# Mutating a minibinder against a type VI secretion protein

Target, a type VI secretion protein from unclassified Alphaproteobacteria (possibly one domain of it): MLRATAPLVAISAMLSLACAPANARDCGTWNASMQELEEGRAMVASVCSDDDGGLSYLEARCFPPGLNIRFVPRDDGDYNNFKGDLIFETEQYHRLVFVTYEGLDGAFAAYLPFGHPAIEMMKGGKSIIVSAEGGTVPARSFKLGGTRQALEKLEKSCQR

Starting minibinder, 63 residues: MTEEEIKEVEEFFQFAYNKQKENGDKSIDEVKENAEYAAEYKGYSVEMTREGDKLKFKFEKLK

Here is the predicted structure of the unmutated complex.
């Protein structure tokens, strides 16, 4: 019973070393940074959710004169042709945001002009919950730390 | 608002409308509300009308 037993501890140690140096996604604070998108390098402001261990995210991209707000719940649902409202809810505010599902990215996408109340509400408060009425889309919670700085940096980069 | 800014706003809302138009009258009302927010952000009011699938906009400086 002792043959072919490479210690799993050694394999685990190697995996731990491989994971340690990565810039792990920080779900505690929004970040705005240049990223490689299909259309080229562009600034993206984003945060992940601790609800699923950082897999789901909420992000904003330039789409002048506004932002493309993208909610990616990283679930296994089939949302082809989804068009409807998501609920964006903070401690102070509750708003319906019209989205369409973009299946290539698994994203519920909204296209909102600069200054839109749903954008501005994310610039304050502690957390936001994104959900759908009746639970048709999984709810995810996102922290709002650093959102004002990240979104305003993004907005400035869009209006050059 | 400059001519370029007006064109940019019109293209944005035409795009948003085209993505949403199969959602019926609700989507045109949402586009109109969002246009009002965008105009107010720049210090303007806006009147939006639709001719078929083409959106038309008139901006007026708030006073």
């Amino acid at each position: 019973m002792l043959r072919a037993t490479a210690p799993l501890v050694a394999i685990s140690a190697m995996l731990s070393l491989a994971c340690a140096p990565a810039n792990a996604r920080d779900c505690g604070t929004w970040n705005a940074s240049m990223q490689e998108l299909e259309e080229g390098r562009a600034m993206v402001a984003s945060v992940c959710s601790d609800d699923d261990g950082g897999l789901s995210y909420l992000e904003a991209r330039c789409f002048p004169p506004g932002l493309n707000i993208r909610f990616v719940p990283r679930d296994d649902g089939d949302y082809n042709n989804f068009k409807g409202d998501l609920i964006f809810e903070t401690e102070q505010y509750h708003r319906l945001v019209f989205v369409t599902y973009e299946g290539l990215d698994g994203a519920f996408a909204a296209y909102l002009p600069f200054g839109h109340p749903a954008i501005e509400m994310m610039k304050g408060g502690k957390s936001i919950i994104v959900s759908a009425e009746g639970g048709t889309v999984p709810a995810r919670s996102f922290k709002l730390g650093g959102t004002r700085q990240a979104l305003e940096k993004l907005e400035k980069s869009c209006q050059r | 608002m400059t001519e370029e800014e007006i064109k940019e706003v019109e293209e944005f809302f035409q795009f948003a409308y085209n993505k949403q138009k199969e959602n019926g009258d609700k989507s045109i009302d949402e586009v109109k509300e969002n246009a009002e927010y965008a105009a107010e952000y720049k210090g303007y009011s806006v009147e939006m009308t639709r001719e078929g699938d083409k959106l038309k906009f008139k901006f007026e400086k708030l006073k």

The target site includes two loops, around Pro65 and Phe114, and the strand aromatics Phe63, Phe98 and Tyr111. Its charged residues include Lys83 and Asp85. The binder meets it with two helices and their connecting loop. All structures here are computational predictions, and each outcome is calculated from the modelled interface, not measured.

Each round mutates the baseline, the best design so far. Mutations always refer to binder residues.

Round 1. Phe12 to Val, in helix 1, is predicted to weaken binding. The original ring lies against target Phe63, Pro65, Gly66, Tyr111, Leu112 and Pro113. With valine the binder cannot be placed reliably, perhaps because the short side chain cannot span this nonpolar patch. Phe12 stays.

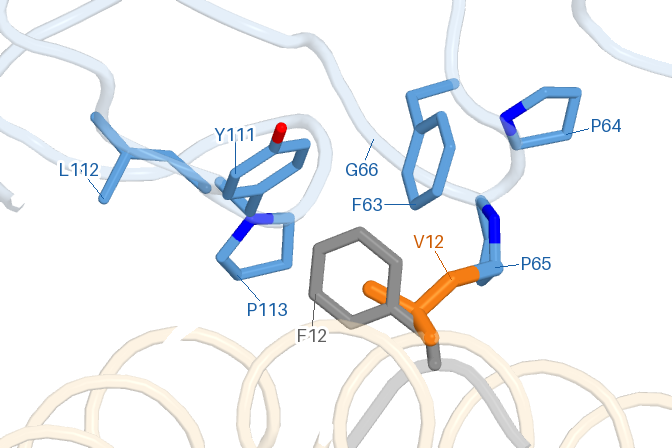
Phe12 to Val, with the old side chain gray, the new one orange and target residues, including Phe63, Pro65 and Tyr111, blue. Each close-up shows one of several predicted models, with close polar atoms joined by dashes; some don't hold up in repeat predictions, and the text doesn't count them.

Round 2. Phe12 to Trp reduces predicted binding and is dropped. The model again leaves the binding position uncertain. Tryptophan is also aromatic and hydrophobic, so the patch probably selects for size and shape too.

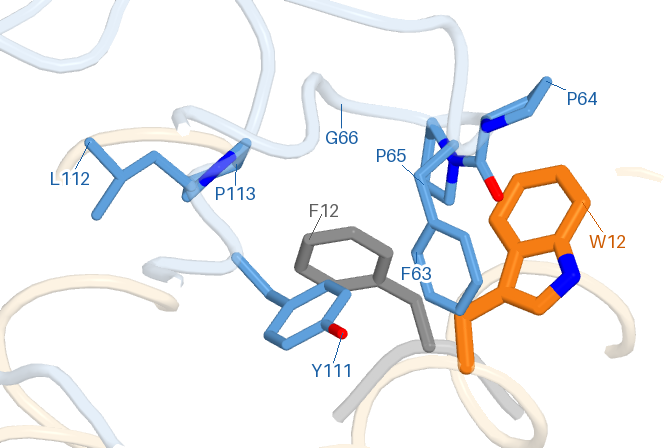
Phe12 to Trp, laid onto the baseline pose beside target Phe63, Tyr111 and Pro113.

Round 3. Glu8 to Gln and Gln20 to Met, both in helix 1, improve predicted binding. Their partners remain target Pro64 and Phe98, respectively. Methionine's flexible nonpolar chain may suit the aromatic ring better than an amide, but the two effects cannot be separated. Both enter the baseline.

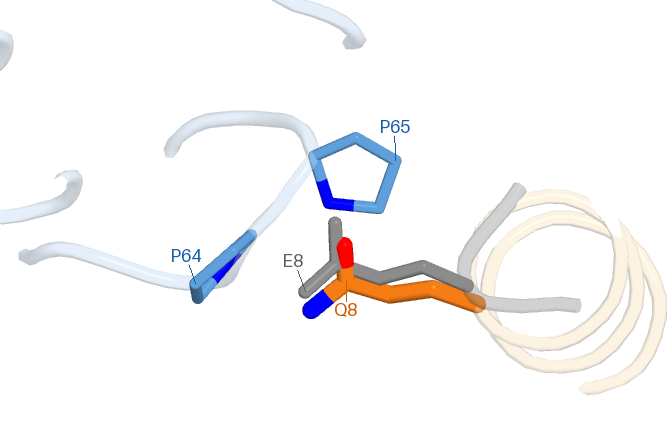
Glu8 to Gln beside target Pro64 and Pro65.

Round 4. With Phe12 to Glu and Asn23 to Leu, predicted binding is greatly reduced, and neither is kept. Loop residue Asn23 only grazes target Phe98 beforehand, and the variant yields no dependable complex. A carboxylate on the nonpolar patch is the likelier cause, though it is not tested alone.

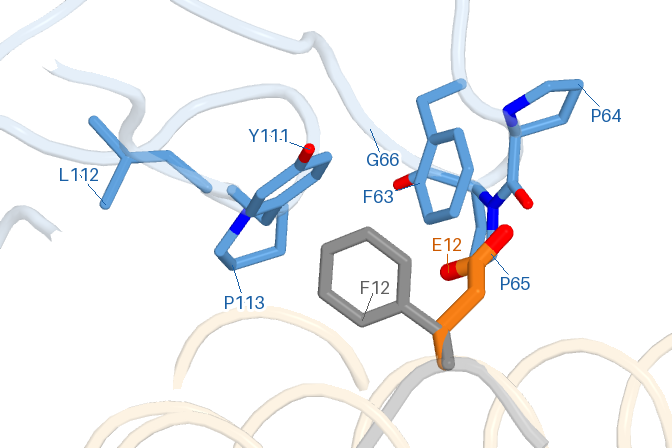
Phe12 to Glu, superimposed on the baseline pose near target Phe63, Pro65 and Tyr111.

Round 5. Phe12 to His with Lys19 to Ser is predicted to weaken binding sharply. In the baseline, Lys19 of helix 1 forms a salt bridge with target Glu102 and rests on Tyr111. The variant's placement is uncertain, but histidine may be too polar and serine too short to preserve the old contacts. Both are discarded.

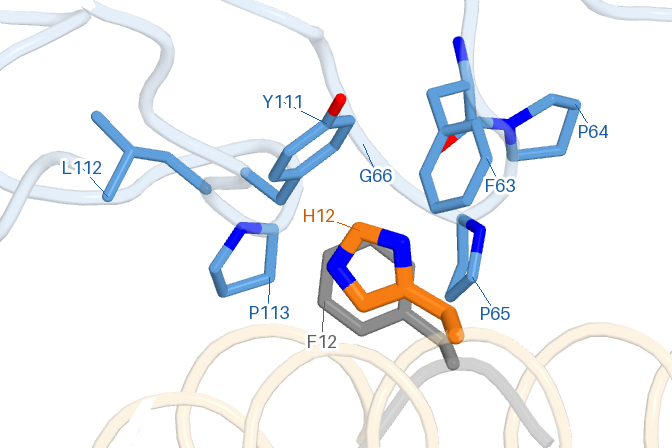
Phe12 to His with target Phe63, Tyr111 and Leu112.

Round 6. Asn34 to Leu, in helix 2, greatly reduces predicted binding. Asparagine sits against target Pro113 and hydrogen bonds to His116. Leucine is similar in size but cannot make that bond, which may explain why no convincing arrangement emerges. Asn34 stays.

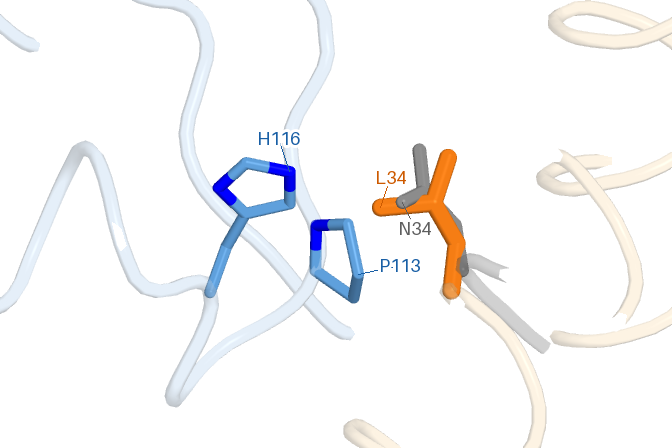
Asn34 to Leu beside target Pro113 and His116.

Round 7. Glu22 to Asp, in the loop, is predicted to strengthen binding and is carried forward. The shorter acid gives up packing against target Lys83 but keeps the salt bridge. The backbone of binder Lys19 gains a hydrogen bond to that same lysine, while binder Asn23 and Glu30 settle against target Phe98. The shorter reach may draw this region closer.

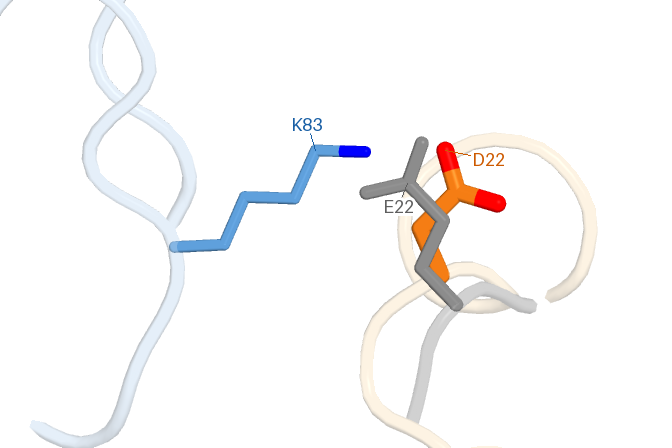
Glu22 to Asp beside target Lys83.

Round 8. Phe13 to Ile, Ala16 to Asn and Asn23 to Gln greatly improve predicted binding, and all join the baseline. In helix 1, position 13 loses its contact with target Pro113, and position 16 begins to brush Tyr111. Position 23 stays on target Phe98. Binder Gln8 and Val9 gain packing against target Pro64 and Pro65, respectively. Binder Lys19 trades its bridge to target Glu102 for a hydrogen bond to Thr100, and binder Glu30 leaves target Phe98. This suggests a reseating of helix 1 that cannot be credited to any one mutation.

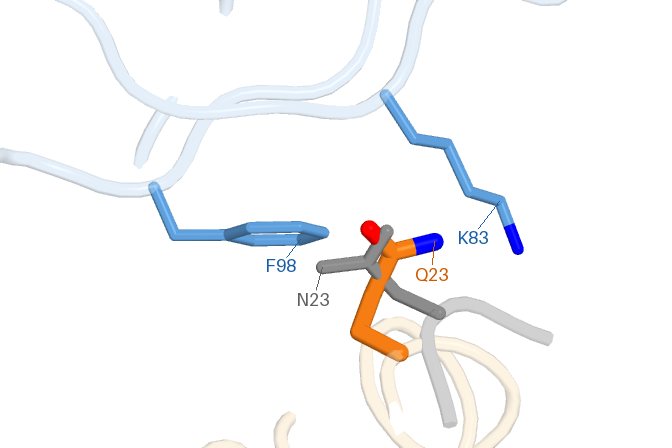
Asn23 to Gln with target Lys83 and Phe98.

Round 9. Lys19 to Leu improves predicted binding and is kept. The hydrogen bond to target Thr100 disappears, while the backbone bond to Lys83 and the packing against Tyr111 persist. With the salt bridge already gone, leucine probably covers the ring without the cost of partly burying a charge.

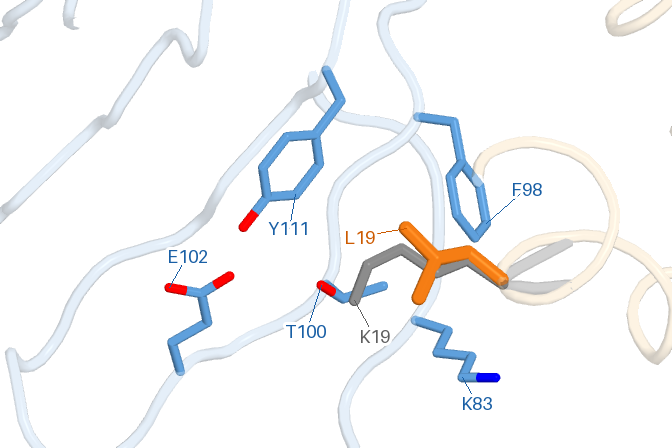
Lys19 to Leu among target Lys83, Thr100, Glu102 and Tyr111.

Round 10. Ile6 to Lys, in helix 1, leaves predicted binding essentially unchanged. Neither side chain consistently reaches the target, and a new contact between binder Gln23 and target Lys83 brings no evident benefit. The baseline keeps Ile6.

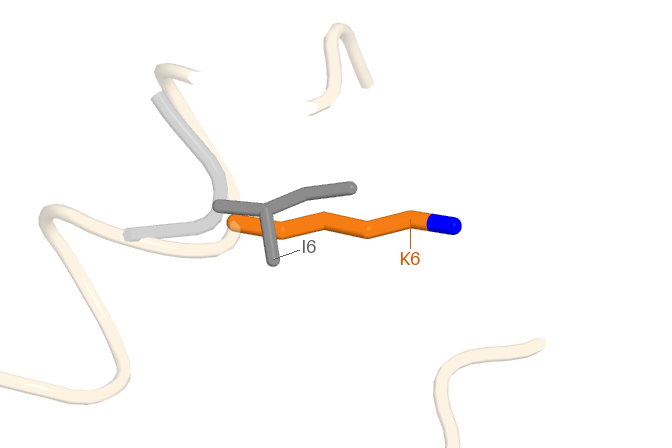
Ile6 to Lys, with no target residue near enough to draw.

Round 11. Tyr37 to Arg, in helix 2, reduces predicted binding. Arginine retains the contacts with target His116 and Pro117 and adds Pro113. However, binder Asn34 loses its hydrogen bond to target His116, and binder Phe12 loses touch with target Gly66. These indirect losses may outweigh the gain, and Tyr37 stays.

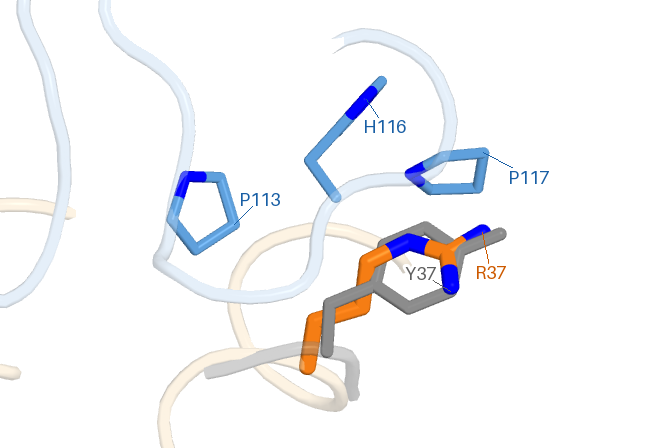
Tyr37 to Arg beside target Pro113, His116 and Pro117.

Round 12. Gln8 to Arg with Tyr41 to Val is predicted to weaken binding and is set aside. Position 8 is peripheral either way. In helix 2, Tyr41 lies against target Phe114 and Gln159 and hydrogen bonds to the latter, whereas valine scarcely reaches Phe114. Binder Val9 also leaves target Pro65. Losing tyrosine's reach is a plausible cause, though arginine may contribute.

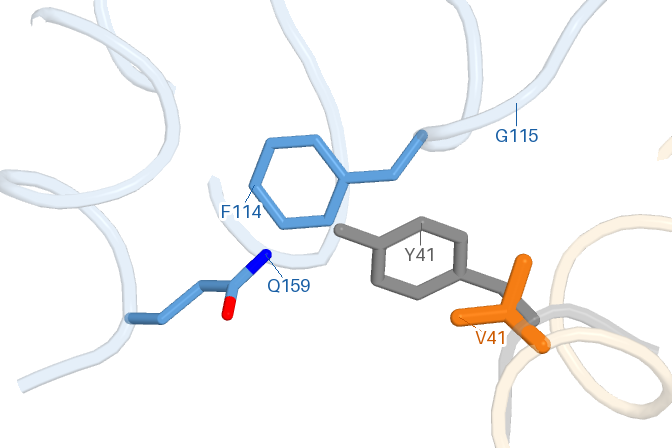
Tyr41 to Val near target Phe114, Gly115 and Gln159.

Round 13. Asn18 to Ser, Glu30 to Gln and Ala38 to Met sharply reduce predicted binding, so none is retained. The helix 2 contacts look favorable: Gln30 replaces a repulsion from target Asp85 with hydrogen bonds to Asp85 and the Phe98 backbone, and Met38 meets target Pro65 and Pro113, where alanine only skims Pro113. In helix 1, position 18 loses a faint contact with target Lys83, and binder Val9 leaves target Pro65. The contacts do not readily explain so large a drop.

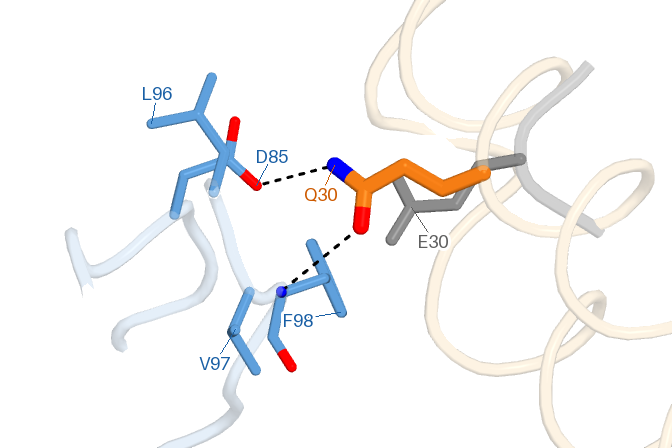
Glu30 to Gln with target Asp85, Leu96, Val97 and Phe98.

Round 14. After Phe15 to Leu and Tyr37 to Phe, predicted binding is reduced, and the baseline stands. Position 15, in helix 1, still meets target Phe63 and Tyr111. Position 37 keeps target His116 and Pro117 and adds Pro113. No partner is lost, so the cause is unclear, though the missing ring at 15 or hydroxyl at 37 could matter.

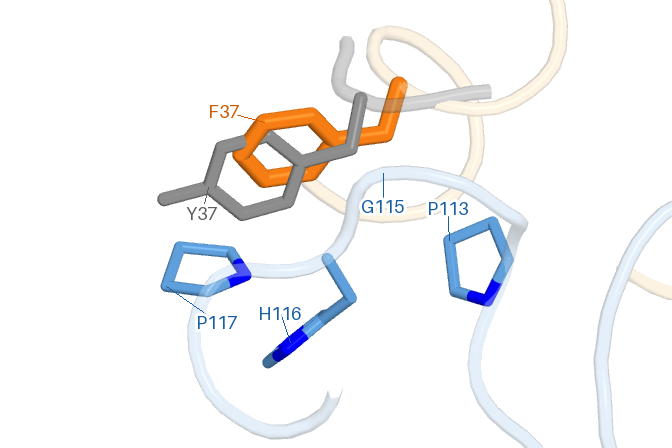
Tyr37 to Phe near target Pro113, His116 and Pro117.

Round 15. Phe15 to Trp, Asn18 to Leu and Asp22 to Asn are together predicted to weaken binding and are dropped. Trp15 keeps target Phe63 and Tyr111 as partners, but binder Phe12 slips off target Gly66. Target Lys83 loses both its salt bridge to position 22 and its light contact with position 18. The lost charge pair or the bulkier ring could be responsible.

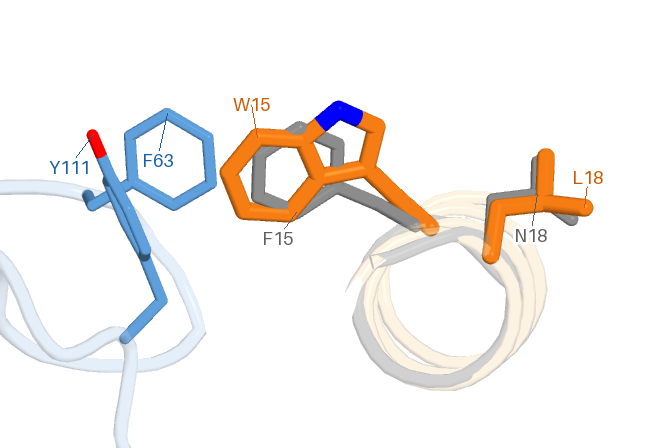
Phe15 to Trp and Asn18 to Leu with target Phe63 and Tyr111.

Round 16. Phe12 to Gly, Asn34 to Thr and Tyr41 to Lys greatly reduce predicted binding, leaving the baseline as it is. No trustworthy complex is modelled. Removing the ring from the nonpolar patch while replacing the hydrogen bond partners of target His116 and Gln159 probably undermines both helices' hold.

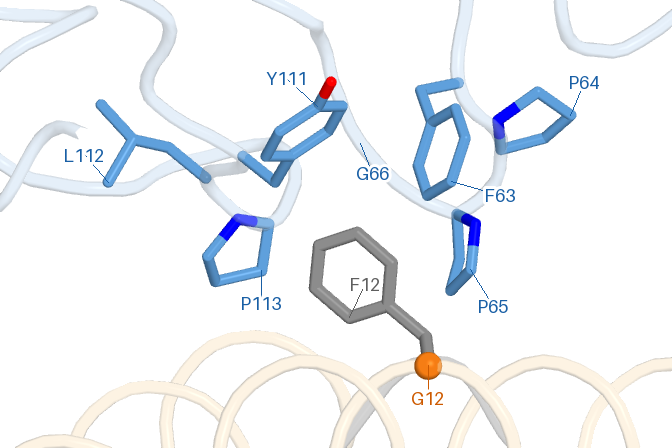
Phe12 to Gly, overlaid on the baseline pose by target Phe63, Tyr111 and Pro113.

The best design is the round 9 baseline, which combines the mutations of rounds 3, 7, 8 and 9. Its interface is modelled with confidence, and its predicted binding is greatly improved over the start.

Final sequence: MTEEEIKQVEEFIQFNYNLMKDQGDKSIDEVKENAEYAAEYKGYSVEMTREGDKLKFKFEKLK

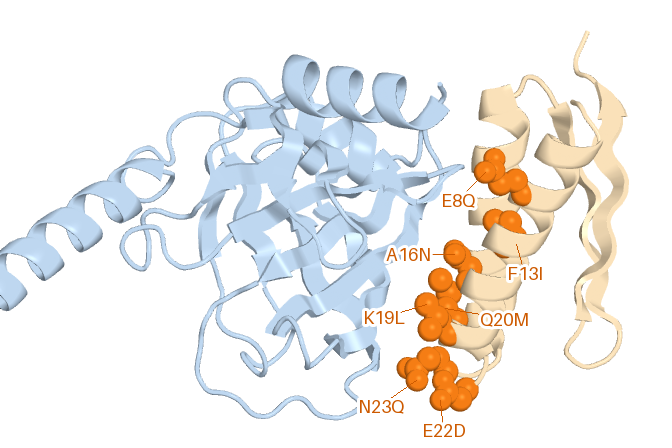
The final complex, with the target pale blue, the binder pale orange and side chains that differ from the start as orange spheres.

Against this target, the predictions favor phenylalanine at binder position 12, on the patch around target Phe63 and Tyr111, and asparagine at 34, bonded to target His116. Single mutations also support leucine over lysine at 19, against target Tyr111, the shorter acid at 22, paired with target Lys83, and tyrosine over arginine at 37.

Combined mutations give less direct support to binder Phe15, to Tyr41 reaching target Phe114 and Gln159, and to Met20 and Gln23 on target Phe98. The same holds for binder Gln8, Ile13 and Asn16, the last of which bonds to the target Tyr111 backbone in the final model. Binder Lys26 pairs with target Asp85 but is untested.

The predictions argue against smaller, larger or polar replacements at 12, leucine at 34, and probably a short side chain at 41 or a neutral one at 22. They also caution against adding contacts at the expense of those already made by binder Val9, Phe12 and Asn34.